# Side-chain variations in a minibinder against mouse ATG2B

The target was the Chorein N-terminal domain of mouse autophagy-related protein 2 homolog B (ATG2B).

Target sequence: ACRYLLQRYLGHFLQEKLSLEQLSLDLYQGTGSLAQVPLDKWCLNEILESADAPLEVTEGFIQSISLSVPWGSLLQDNCALEVRGLEMVFRPRPR

Starting binder sequence: DLHMFFKLFAKGLKYILIHVLRLGLEAHEALQHPFAFMIRVSKMSFDFNPNGELLKIEPEGVEVEVSEELAKEAEAN

Here is the predicted structure of the unmutated complex.
Amino acid sequence: ACRYLLQRYLGHFLQEKLSLEQLSLDLYQGTGSLAQVPLDKWCLNEILESADAPLEVTEGFIQSISLSVPWGSLLQDNCALEVRGLEMVFRPRPR
Amino acid sequence: DLHMFFKLFAKGLKYILIHVLRLGLEAHEALQHPFAFMIRVSKMSFDFNPNGELLKIEPEGVEVEVSEELAKEAEAN
Repeated sequence: ACRYLLQRYLGHFLQEKLSLEQLSLDLYQGTGSLAQVPLDKWCLNEILESADAPLEVTEGFIQSISLSVPWGSLLQDNCALEVRGLEMVFRPRPR
Repeated sequence: DLHMFFKLFAKGLKYILIHVLRLGLEAHEALQHPFAFMIRVSKMSFDFNPNGELLKIEPEGVEVEVSEELAKEAEAN
């Protein structure tokens, strides 16, 4: 189930070969994290190309991503995402 | 709800990635050179409501690195 949902909702941002070992979830507390996450440059480059940007991404990596969801107070409190150790390499887009 | 958790995860990640792409565009214009470069962010915090409205992004430790090695690797591919 978690592999299916990971692929369904996150799959186009991330490379296909993430393992469930990289995922940590505590659904009761509303927290979850992914560790050592290589990014899928194709999705990022589609965004840049659609904006006619003069750049393309060649590599992307995140050391950790964490989400906190306040289940008991969703109407009043915010979700929080924290990213650590992000690296993204850009080059000028040919043509 | 497990579905909702992953939906929110995906939404937050999307906003983070779009913000970093924007940082890349800003760095490109500031450098005014056709070179490869890396953006490195030590930490980025992002608050949003469940309905998808962006509230706050706080990047920390943003660095831009330009080198001949990055340019050579980018051209080889």

All structures and effects on binding were computed rather than measured.

## K7->S + L25->V

This pair of mutations in the binder's first helix was predicted to be harmless. Serine kept the lysine's contact with target Y9, while valine only grazed target A53 and L55, against which leucine had rested. Neither long side chain appeared essential, and the starting design remained the template.

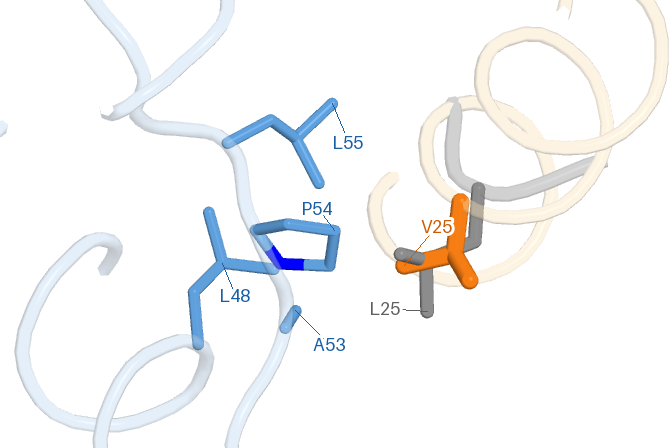
Binder L25->V beside target L48, A53, P54 and L55, with the old side chain gray, the new one orange and target residues blue. In every panel, a dashed line is a polar contact in that particular model; the text counts only contacts that most of the models share.

## F46->A

F46->A, in the binder's first strand, was predicted to boost binding. Phenylalanine had both packed against target L81 and formed a backbone hydrogen bond with it; alanine kept only the bond. Lost packing does not itself explain a gain, but the ring may have crowded the junction of the paired strands. This mutant became the template.

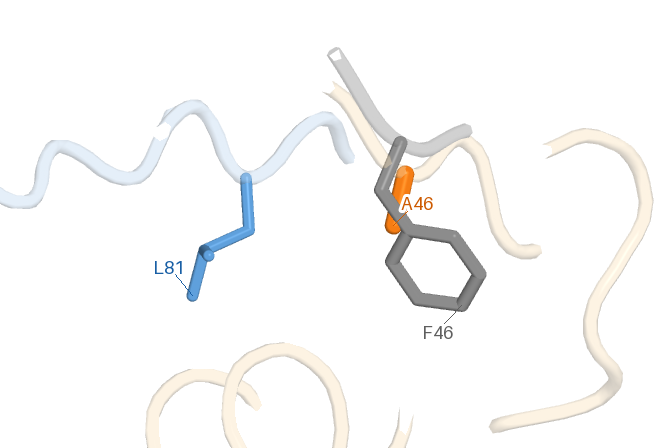
Binder F46->A next to target L81.

## F9->W + G12->W

Introducing F9->W + G12->W into the first helix was predicted to be harmful. Binder F9 had nestled among target L10, L34, I65, L67 and L81. Tryptophan there lost L81 and reached target L23, G32 and S33, while binder W12 met target L67 and C79, where glycine had only brushed L81.

Nearby, binder F5 lost target W71 and binder L8 lost target V69. The bulky indoles may have disturbed the seating of the helix, although neither could be blamed individually. The template was kept.

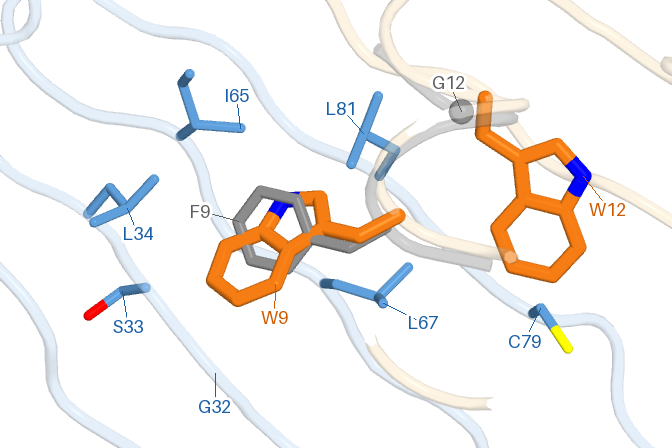
Binder F9->W + G12->W among target G32, S33, L34, I65, L67, C79 and L81.

## I16->F

The mutation I16->F, farther along the same helix, was predicted to diminish binding. The ring retained isoleucine's contact with target V83 and added I62 and L86, but binder L13 lost its hold on target I65. This hydrophobic site seemed better fitted by a compact aliphatic side chain, and isoleucine stayed.

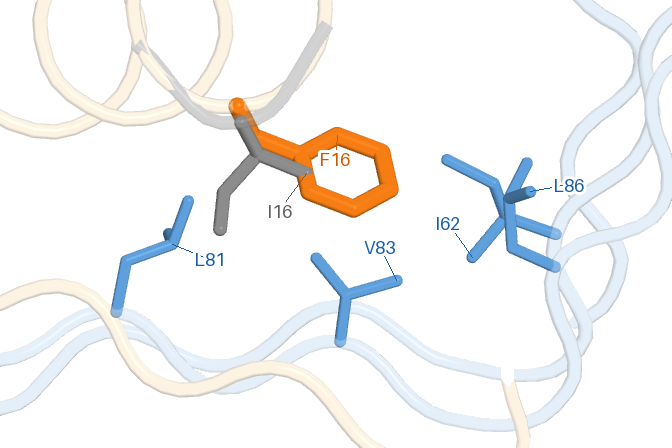
Binder I16->F with target I62, L81, V83 and L86.

## K7->F + M38->A

Together, K7->F and M38->A were predicted to be neutral. On the binder's helix, phenylalanine took over the contact with target Y9. On its strand, alanine gave up most of methionine's packing against target E87 and V89. Either that packing mattered little or the two mutations offset each other. Neither was carried forward.

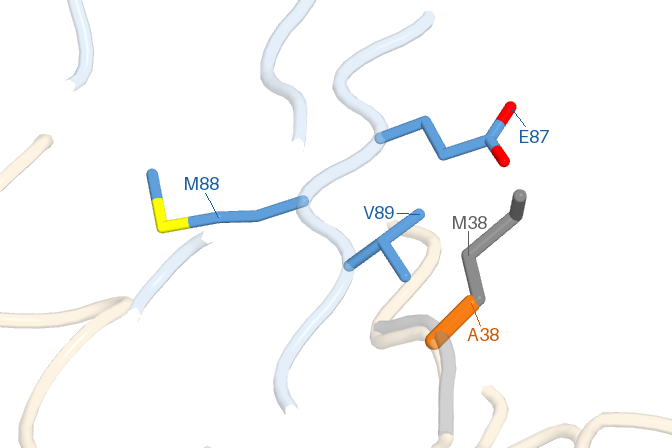
Binder M38->A opposite target E87, M88 and V89.

## F35->V

In the loop before the binder's first strand, F35->V was predicted to leave binding essentially unchanged. Phenylalanine had merely skimmed target F90 and P92, and valine skimmed only P92, so there was probably little to lose. The template stood.

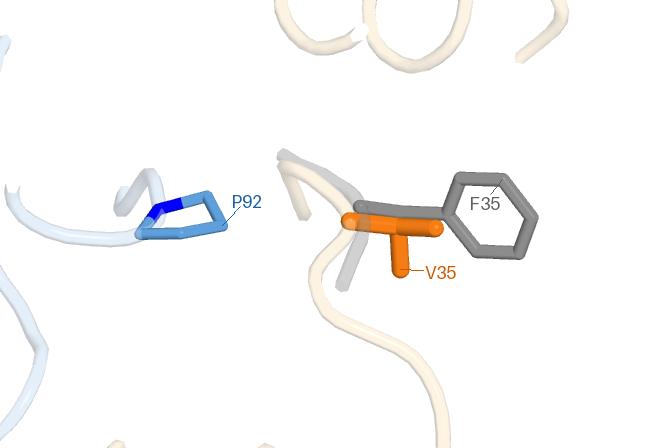
Binder F35->V near target P92.

## L2->E + A10->G + L25->I

These three mutations along the first helix were predicted to be harmless as a group. Binder E2 kept leucine's contact with target L5 but lost L27, and binder G10 largely withdrew from target Y9 and L10. Binder I25 still met target A53 while exchanging L55 for L48. New packing elsewhere, including binder L13 against target L10, may have compensated for the losses. The mutant was set aside.

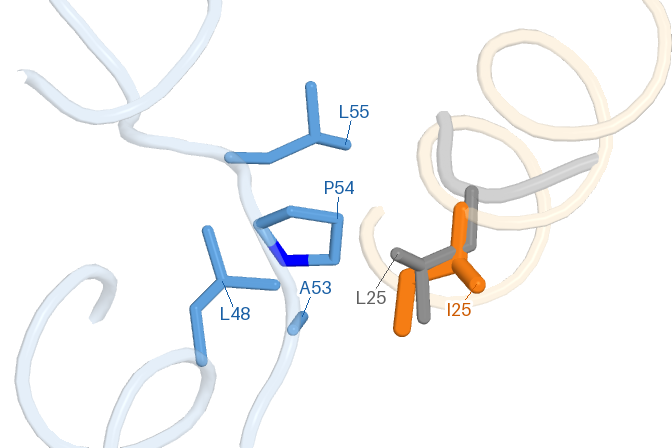
Binder L25->I beside target L48, A53, P54 and L55.

## L17->Y + A36->W

For L17->Y + A36->W, the prediction was no appreciable change in binding. On the helix, tyrosine preserved leucine's packing against target F13 and L44, added L39 and C43, and hydrogen-bonded to the F13 backbone. In the loop, tryptophan extended alanine's contact with target R91 to T58 and V89. The added contacts did not explain the flat result, and the template was unchanged.

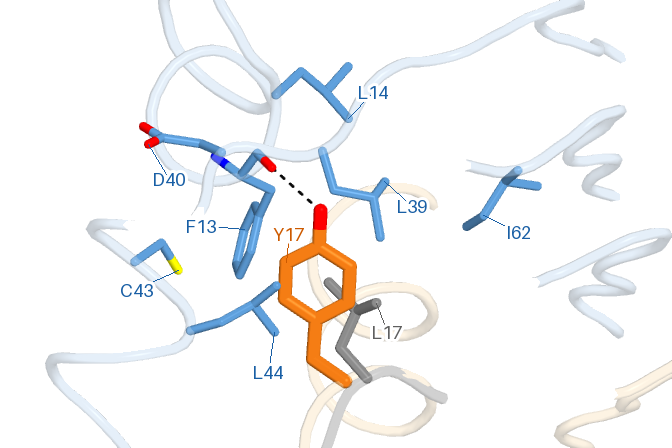
Binder L17->Y among target F13, L14, L39, D40, C43, L44 and I62.

## P50->A + A74->K + E75->K

This mutant, altered in a loop and in the second helix, was predicted to bind about as well as the template. Binder A50 lay against target L74, as proline had. Binder A74 had packed against target R91 and hydrogen-bonded to it through the backbone, with binder E75 just in reach, but neither lysine found a lasting partner. That attachment therefore seemed dispensable. The mutant was not adopted.

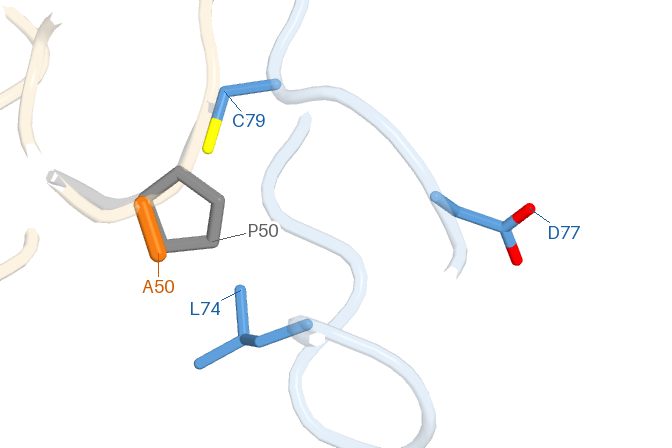
Binder P50->A with target L74, D77 and C79.

## A10->G + H28->Y

Combining A10->G with H28->Y in the first helix was predicted to be neither helpful nor harmful. Glycine again loosened the contact with target Y9 and L10, while tyrosine kept histidine's contact with target L55 and also covered P54. A small loss and a small gain may have cancelled, and the template stayed as it was.

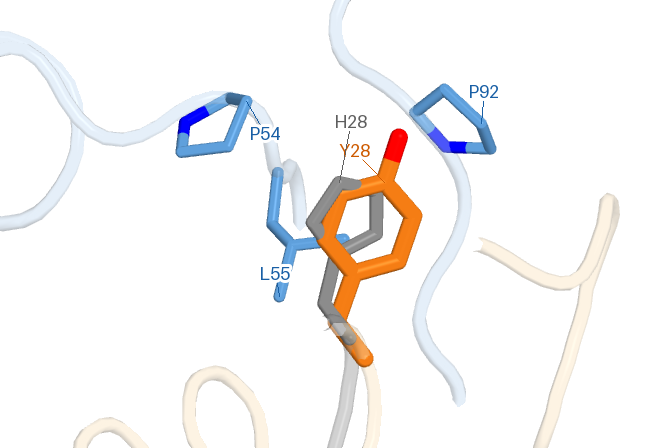
Binder H28->Y near target P54, L55 and P92.

## S45->T + D47->F

The strand mutations S45->T + D47->F were predicted to be slightly helpful. The original serine and aspartate had made only glancing contact with the neighboring target strand. Threonine now leaned on target E82, and phenylalanine covered target A80. Both new residues favor β-structure, so they may have steadied the strand as well as adding packing, but their contributions were not separated. This mutant, which retained F46->A, became the template.

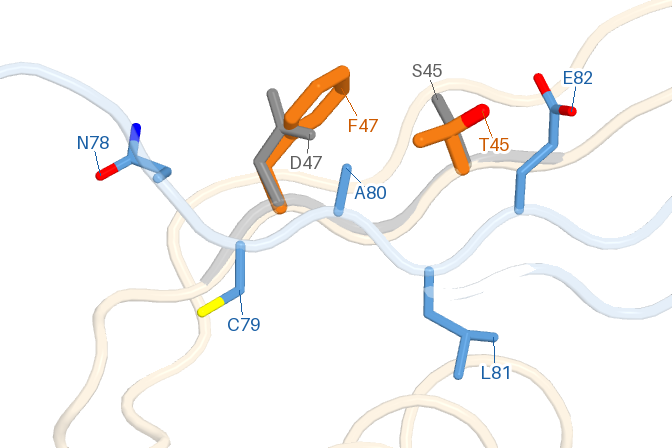
Binder S45->T + D47->F along target N78, C79, A80, L81 and E82.

## F48->M

F48->M, at the end of the same strand, was predicted to be harmless. Methionine preserved the backbone hydrogen bond to target C79 but lost the ring's packing against C79 and L67. Binder L8 gained contact with target L67, perhaps making up the difference. The template kept its phenylalanine.

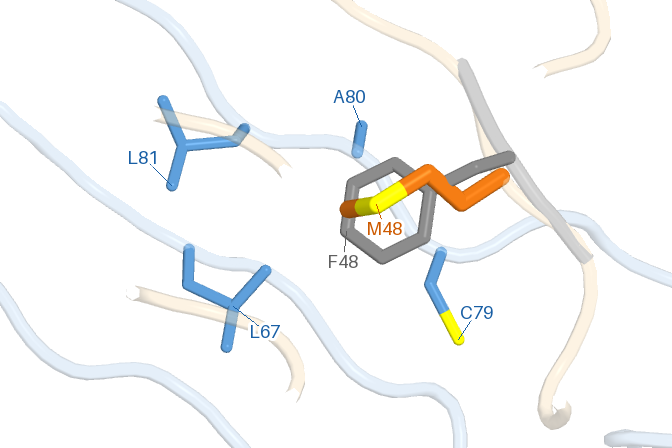
Binder F48->M beside target L67, C79, A80 and L81.

## P34->D + E73->K

Predicted binding held steady with P34->D + E73->K. In the loop, aspartate sat against target P92, which proline had scarcely reached. In the second helix, lysine formed a salt bridge with target E59, whereas glutamate had had no stable partner. Exposed ion pairs often barely repay the cost of shedding water, which may have applied here. Neither mutation was retained.

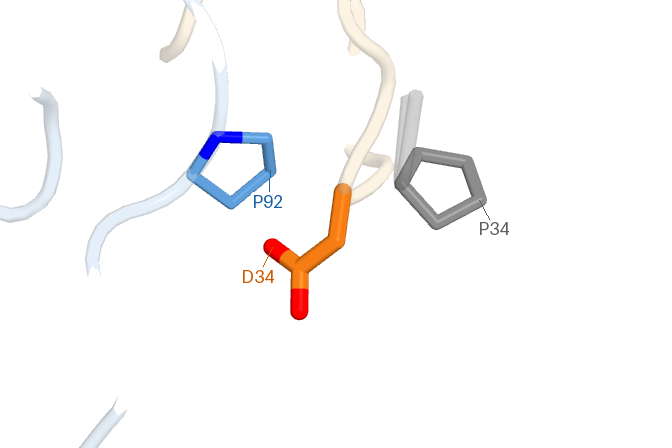
Binder P34->D next to target P92.

## D1->N + F35->L + P50->A

These three loop mutations were predicted to boost binding slightly. Binder N1 brushed target L27 as well as W71, which aspartate had also grazed. Binder L35 lightly touched target F90, R91 and P92, compared with P92 alone for phenylalanine, and binder A50 kept proline's contact with target L74. Such small differences did not explain the gain or single out one mutation. All three were carried forward.

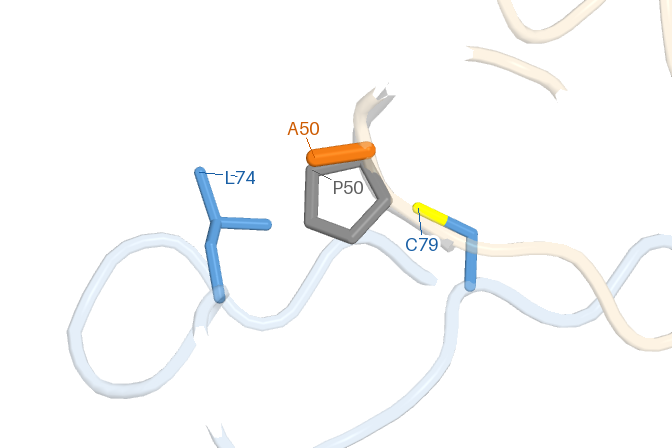
Binder P50->A with target L74 and C79.

## The resulting design

The best design of the series combined D1->N + F35->L + S45->T + F46->A + D47->F + P50->A. It ranked far above the starting design in predicted binding, and its interface was modelled with confidence.

Final binder sequence: NLHMFFKLFAKGLKYILIHVLRLGLEAHEALQHPLAFMIRVSKMTAFFNANGELLKIEPEGVEVEVSEELAKEAEAN

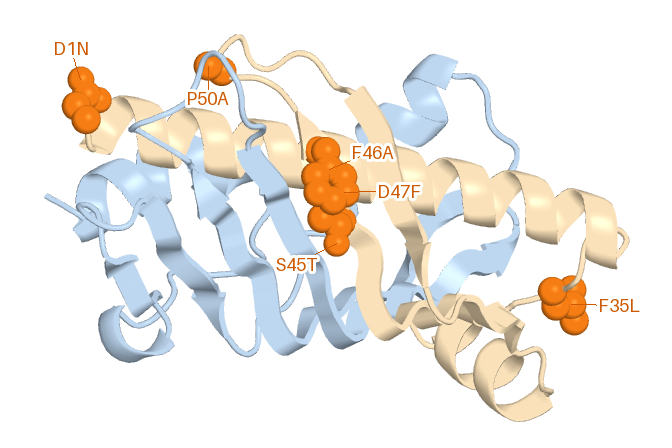
The whole final complex, with the target pale blue, the binder pale orange and side chains that differ from the start as orange spheres.

## What the target wants from a binder

The predictions favored a hydrophobic helix laid across the target's nonpolar surface, alongside a strand paired with the edge of its sheet. At one end of the helix, the aromatic binder residues F5, F6 and F9 covered a patch that included target L10, L67 and W71. Farther along, the aliphatic binder residues L13, I16, L17, V20 and L21 met target F13, L44, V83, M88 and F90. Most of these binder positions were never varied, so their importance was inferred from contacts.

Binder residues 37 to 48 formed backbone hydrogen bonds along target C79 to F90, with the basic binder residues R40 and K43 bridging to target E87 and E82. The clearest preference on this strand was for alanine over phenylalanine at binder position 46, facing target L81. Flanking it with the strand-forming pair T45 and F47 gave a smaller predicted benefit.

The predictions disfavored extra bulk in the middle of the helix's contact face, namely tryptophans together at binder positions 9 and 12, or phenylalanine at 16. The loops and second helix tolerated varied side chains with little effect. Overall, the predictions favored side chains sized to their sites, and touching more of the target was no guarantee of improvement.